# A two-helix minibinder against Dnd system-associated protein 4

The target is Dnd system-associated protein 4 from Acidimicrobiales, possibly a single domain of it: MVSSSRDYNPFSNIDLHIPAAFLEDVRRYAASQSGEGEGSQGILPFRRYVDLWTLAIAIGAAENNFMTLSSSDQHRFIQGSVLQGDVSRIEFLQLIAIAHAEDPYVISDPRRVIEIADGYAAGGIQILLDWLISGTFTPIQSLTKNLLVYSDEKTRSQ

The starting design is an 86-residue minibinder: MSKEFEEAFEEIEEELKEIEKTLSKILKALIKLAKKKDDDDDDDDEEYEEEIKKLIKELKKIMILYFILTKFYTVLKRMLKEGIKQ

Predicted structure:
């Protein structure tokens, strides 16, 4: 088998989750899973649902806000196959899991890596949605403003 | 105006790629240290564990900044490309 970076995906058979309560809100701010329809729907902050999911993980991790999802609360809506060849995102997920578990061996269990990622996504998604809705601005403008403030605060406090 | 703005975003993009390379190096170092600890050399276990803990602390600081900036940059680039009308 010839392997390349485009074929790399340890999560290809693992679904990605968010709490069911947020599914409708997510669809308001992300164009689609493939990014198709971007021109017909105007400018949305996220081209793909996975991009929103990933930012929610980062926010949850930054706030140290981890939520364990029960099977009744979580809904599969993104297939892990969307991560195909996305090495930097795959490595980010692995790094999040290492930071959470404080054990590099966690990455030998890709289902546990995604479970951790889902927990941080659940912990960060309300904050992300609040950033999208605040003020009289469009969602992309509101997100941009809040990200600038947040990034500046984090870099100065470090 | 537009040209200076694009040059600033290119500079930010280059900086983000350098941070990404650093994060990948940290991941590889963590894997290597974990493998050395697993090779059952018990007289060095505390030393490897301390170095792993130090790397994880550095990882936490860099990773949060990197990811927020990457997603912020992606959103702004899309906004600039399509949202000049605003």

The site is mostly helical. The binder's first helix runs past target Ser88, Glu91 and Leu95 toward Pro104 and Tyr105. Its second helix crosses target Leu95, Phe92 and Leu55, follows the stretch from Ile140 to Thr155, and ends beside the loop from Ile43 to Arg47.

Every structure and outcome here is computed, and none rests on a binding measurement. Each step mutates the best design so far and is compared with it.

## Contacts along both helices

Step 1 tries Ile31→Tyr/Leu59→Met/Phe72→Ile/Glu82→Met, and the modelled interface deteriorates. In the starting design, Ile31 touches target Ile107, Leu59 meets target Leu95, and Phe72 lies against target Thr144, Leu147 and Leu148. Glu82 forms a salt bridge with target Arg47, which methionine cannot do. The mutant cannot be placed reliably, so its contacts and the responsible mutation are unknown.

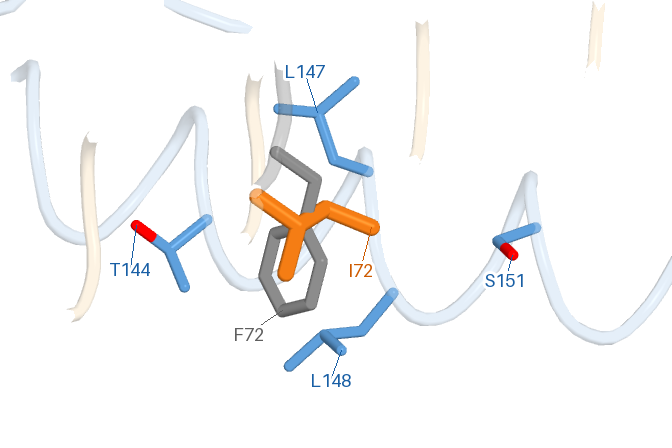
Phe72→Ile near target Thr144, Leu147 and Leu148, with the old side chain gray, the new one orange and target residues blue. Dashes in these pictures mark polar contacts in a single prediction; the discussion ignores those that don't recur across predictions.

Step 2, Arg78→Met, is predicted to be harmless, though no help. Arginine hydrogen-bonds to the backbone of target Leu44 but sits against the like-charged target Arg47. Methionine only grazes target Leu44 and Ile140. Losing a hydrogen bond and relieving a repulsion may roughly cancel. The starting design stays.

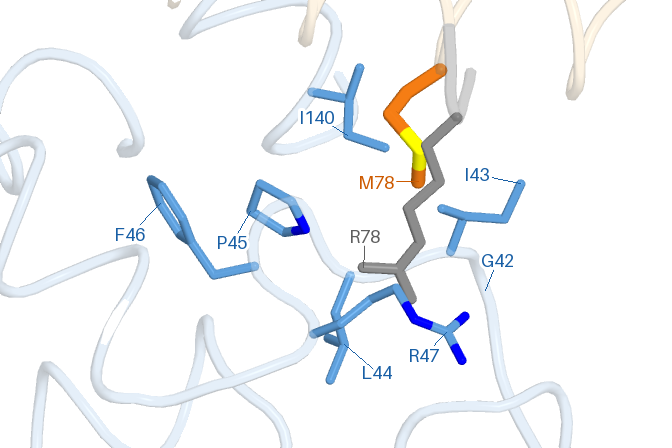
Arg78→Met beside target Leu44, Arg47 and Ile140.

Step 3 combines Ser24→Ala/Leu27→Phe/Leu59→Ile/Phe72→Leu and comes out about level by the score. Ala24 gives up the hydrogen bond to target Glu91, while Phe27 and Ile59 both retain contact with target Leu95. Leu72 keeps target Leu147 and Leu148 but loses Thr144. These hydrophobic positions seem to accept some reshaping, although gains and losses could be masking each other. Nothing is carried forward.

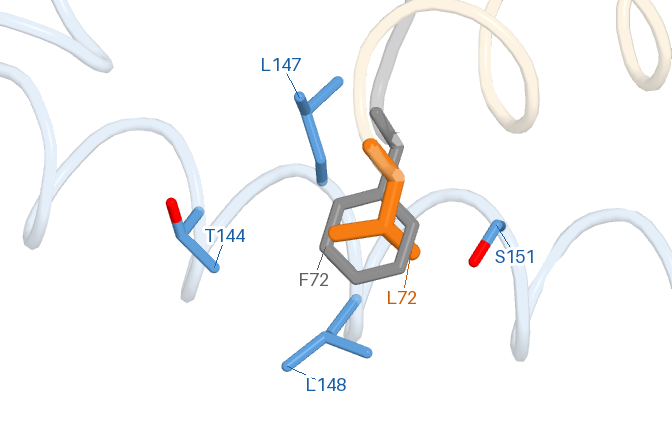
Phe72→Leu with target Thr144, Leu147 and Leu148.

With Ala34→Phe/Lys60→Ile/Phe67→Trp/Val75→Ser, step 4 is expected to give a weaker binder. Ala34 lies against target Pro104 and Tyr105, and Phe67 against target Thr54, Ala58 and Phe92, so larger rings might crowd either spot. Ile60 cannot reproduce lysine's salt bridge to target Glu102, and Ser75 is polar where valine met target Ile140 and Leu143. No dependable model of the complex emerges to distinguish these explanations.

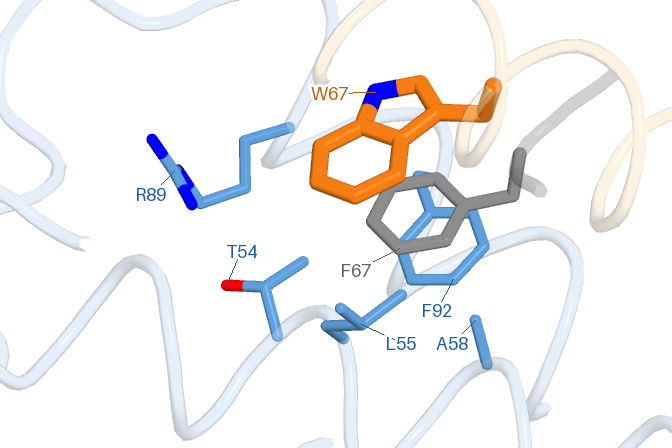
Phe67→Trp among target Thr54, Leu55, Ala58 and Phe92.

Step 5, Leu27→Val/Leu30→Arg/Asp38→Asn/Glu82→Asp, is predicted to destabilize the complex severely. The mutations shorten the side chains that reach target Leu95 and Arg47, alter the hydrogen-bond partner of target Tyr105, and put a charge near target Ile98 and Pro104. Any of these could be costly, but the binder's position is too uncertain to say which is.

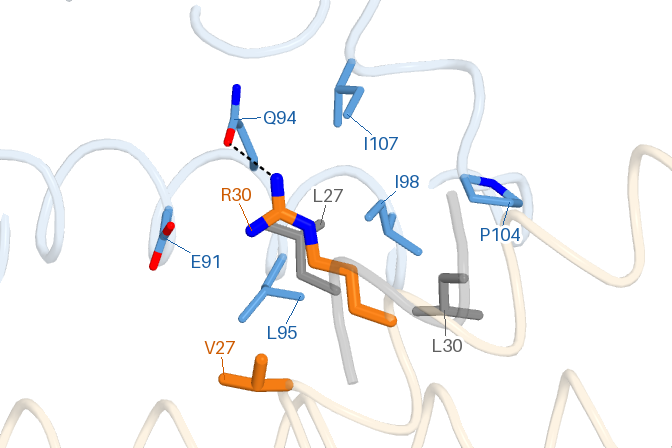
Leu27→Val and Leu30→Arg near target Glu91, Leu95, Ile98 and Pro104.

## The middle of the site and its margins

In step 6, Lys71→Gln, the modelled interface improves. Lysine forms a salt bridge with target Asp51 and touches target Thr54 and Leu55, but it also lies close to target Arg89. Glutamine keeps the Leu55 contact and carries no charge. Elsewhere, binder Leu23 gains target Leu95, and binder Met79 gains target Gln141 and Thr144. A salt bridge is apparently not always worth its price: repulsion and the cost of stripping water from a charge may outweigh it. Gln71 is carried forward.

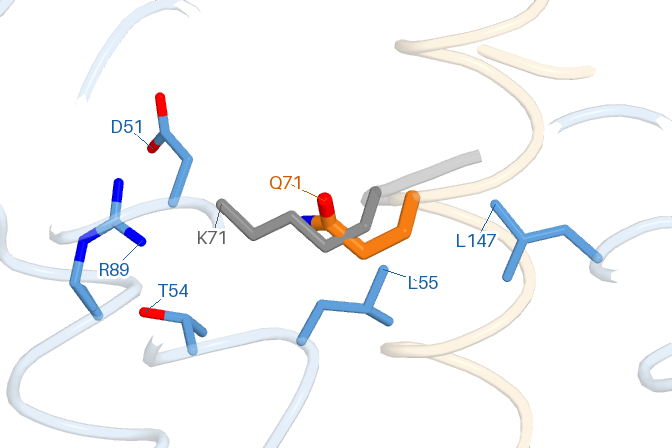
Lys71→Gln with target Asp51, Leu55 and Arg89.

Step 7 introduces Glu20→Asp/Ala34→Tyr/Met63→Gln/Lys85→Arg and is far inferior by the score. Glu20 had hydrogen-bonded to target Ser88, Ala34 had touched target Pro104, and Lys85 had no lasting partner. Met63 had rested on target Leu95 and Ile96, a greasy surface that probably suits glutamine poorly. With no trustworthy placement of the mutant, that remains only one candidate cause.

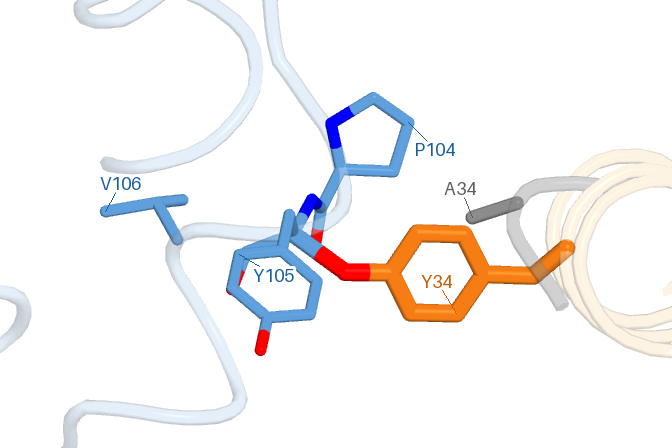
Ala34→Tyr next to target Pro104, Tyr105 and Val106.

Ile84→Val, in step 8, leaves predicted binding essentially unchanged. Neither side chain makes persistent contact with the target, so trimming one carbon here plausibly matters little. Ile84 stays.

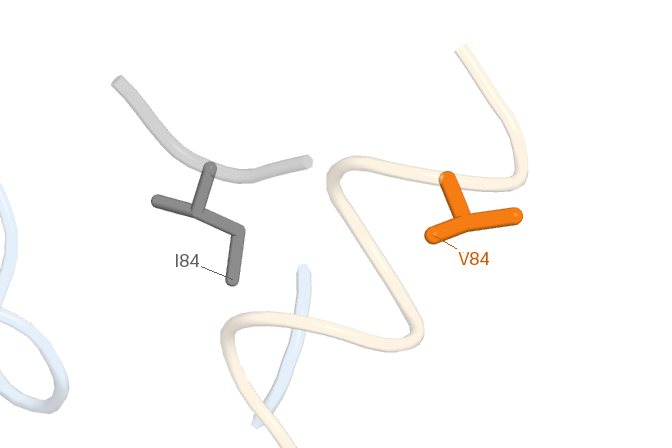
Ile84→Val, with the old binder laid onto the new pose and no target residue close enough to draw.

## The target surface from Ile140 to Ser151

Step 9 pairs Glu10→Lys/Leu69→Asn and is expected to yield a much stronger binder. Leu69 only brushed target Ser151, whereas Asn69 hydrogen-bonds to it, matching an amide to a hydroxyl. Position 10 stays clear of the target either way, though reversing its charge could affect the helix or longer-range electrostatics. The new hydrogen bond is an attractive explanation, but neither mutation is tested alone. Both join the best design so far.

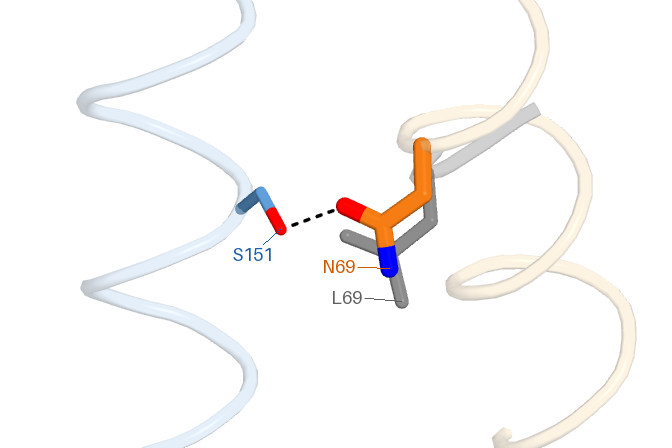
Leu69→Asn beside target Ser151.

Step 10, Val75→Leu, is predicted to be harmful. Leucine keeps valine's contacts with target Ile140 and Thr144 and adds Leu143. Farther away, however, binder Lys57 loses its salt bridge with target Glu102, and binder Lys35 leaves target Pro104. The local contacts do not explain the decline; the larger side chain may shift how this particular design sits. Valine is retained.

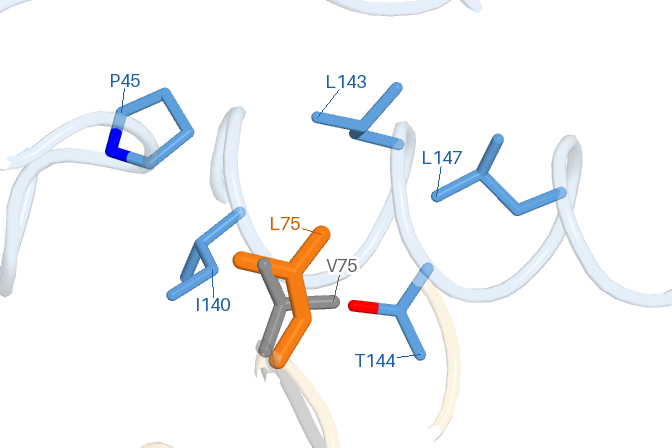
Val75→Leu with target Ile140, Leu143 and Thr144.

After Phe72→Ala in step 11, the modelled interface deteriorates sharply. The ring had spanned target Thr144, Leu147 and Leu148, and alanine reaches only Leu147. Hydrogen bonds from binder Glu20 and Ser24 to target Ser88 and Glu91 also disappear. This single mutation suggests that hydrophobic bulk at position 72 steadies the whole binder, consistent with leucine being tolerated in step 3.

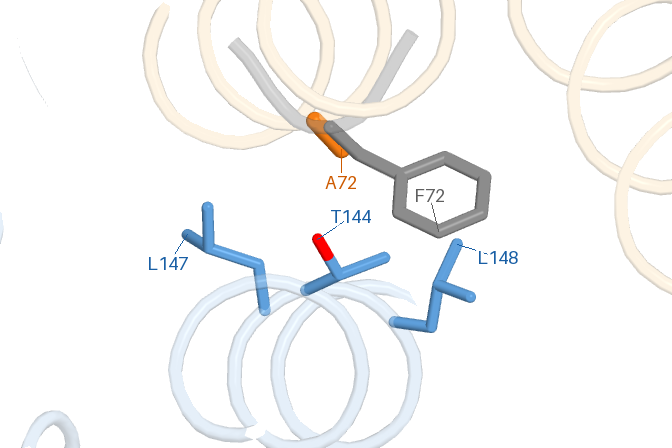
Phe72→Ala facing target Thr144, Leu147 and Leu148.

## The Arg47 loop and the Glu102 region

Step 12, Ile56→Asp/Arg78→Asp, is predicted to be very harmful. Ile56 had lain against target Ile98 and Ala99, where a carboxylate would probably be poorly solvated. Asp78 might seem a good match for target Arg47, but it cannot donate arginine's hydrogen bonds to the backbone of target Leu44 and Pro45. The prediction settles on no convincing arrangement, so the two effects cannot be separated.

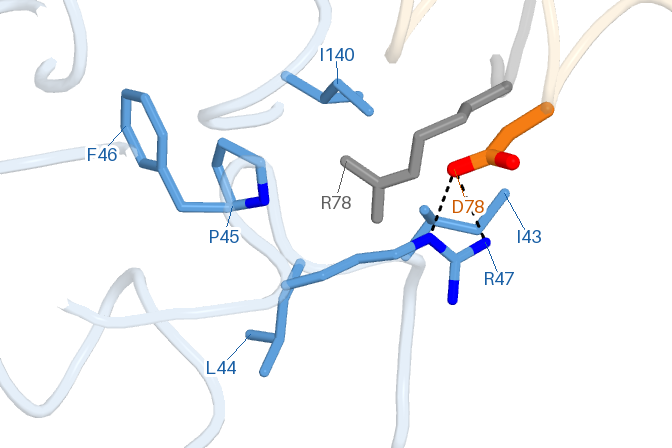
Arg78→Asp near target Leu44, Pro45 and Arg47.

A much weaker binder is expected from step 13, Ala34→Trp/Lys60→Ile/Phe72→Met/Arg78→Ala. Trp34 keeps target Pro104 and adds Glu102, while Ile60 trades target Leu95 and Ile96 for Ala99. Met72 loses target Thr144, and Ala78 forfeits the backbone hydrogen bonds, merely skimming target Ile43. Thinner contact along the second helix may be responsible. Yet similar losses were tolerated separately in steps 2 and 3, so no single mutation can take the blame.

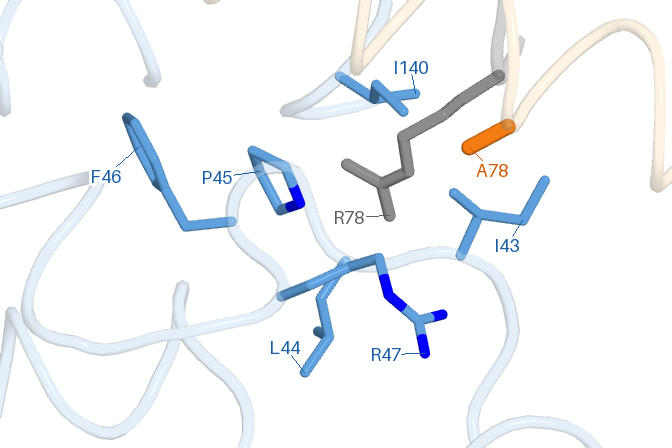
Arg78→Ala with target Ile43, Leu44, Pro45 and Arg47.

## Along the second helix

Step 14 brings together Lys57→Glu/Leu59→Val/Tyr66→Trp/Val75→Leu and is predicted to stabilize the complex. Glu57 abandons lysine's salt bridge with target Glu102, and Val59 still touches target Leu95. Trp66 lightly approaches target Ser88 and Phe92, where tyrosine had no consistent contact. Leu75 again adds target Leu143. On the first helix, binder Leu23 regains target Leu95, and binder Leu30 meets target Ile98 and Pro104.

Val75→Leu was unfavorable alone in step 10, so either its companions compensate for it or they change how it fits. The gain belongs to the combination, and all four mutations are carried forward.

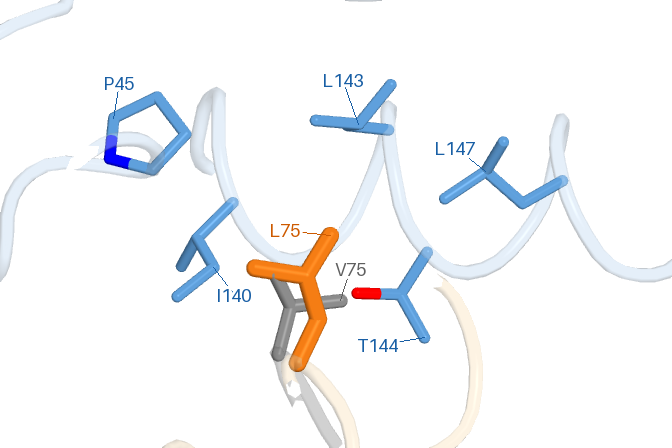
Val75→Leu among target Pro45, Ile140, Leu143 and Thr144.

Step 15, Leu65→Ile, is neutral by the score. The side chain exchanges contact with target Ser151 for target Lys154 and Gln158, apparently an even trade at the rim of the site. Leu65 stays.

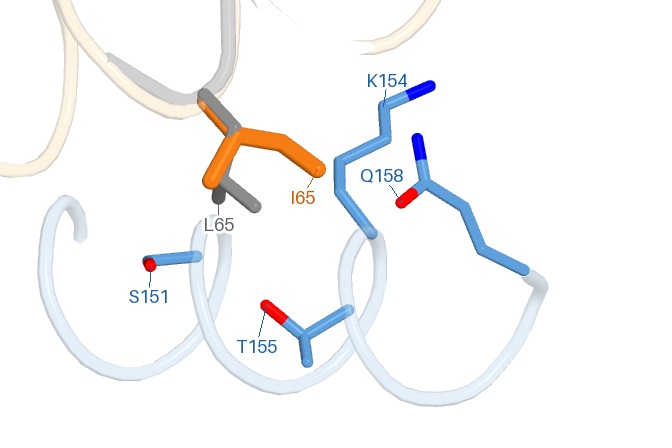
Leu65→Ile near target Ser151, Lys154 and Gln158.

## What this target wants from a binder

The best design overall comes from step 14: MSKEFEEAFKEIEEELKEIEKTLSKILKALIKLAKKKDDDDDDDDEEYEEEIKKLIEEVKKIMILWFINTQFYTLLKRMLKEGIKQ

It carries Glu10→Lys/Lys57→Glu/Leu59→Val/Tyr66→Trp/Leu69→Asn/Lys71→Gln/Val75→Leu. Its interface is modelled with confidence and is far superior to the starting one by the score.

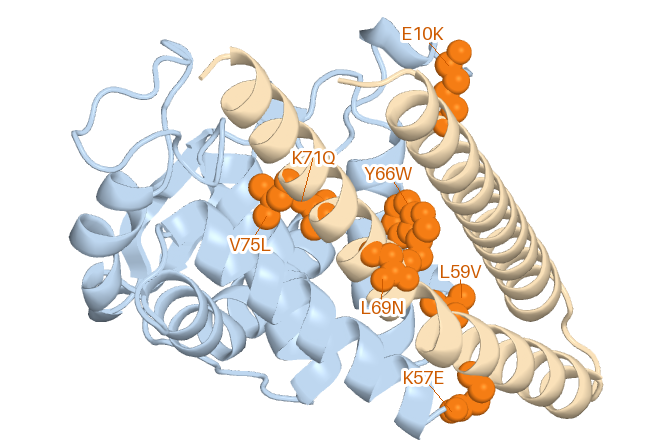
The whole final complex, with the target pale blue, the binder pale orange and side chains that differ from the start as orange spheres.

The predictions favor an extended hydrophobic face. Binder Leu23, Leu27, Val59 and Met63 gather around target Leu95, binder Leu30 and Ile56 cover target Ile98, and binder Phe67 lies against target Leu55 and Phe92. The clearest need is a large nonpolar side chain at binder position 72, over target Thr144, Leu147 and Leu148. Binder Leu75 and Met79 continue this face to target Ile140, although the best size at position 75 may depend on the rest of the design.

Among polar residues, the predictions favor neutral glutamine over lysine at binder position 71, near target Arg89. They also favor binder Asn69, hydrogen-bonded to target Ser151, with the caveat that it arrives together with Lys10. Binder positions 65, 78 and 84 tolerate isoleucine, methionine and valine, respectively.

The best-supported things to avoid are a tiny side chain at binder position 72 and lysine at 71. The predictions also lean against large rings at 34 and polar or charged residues at 30, 56, 63 and 75, but that evidence comes only from combined mutations.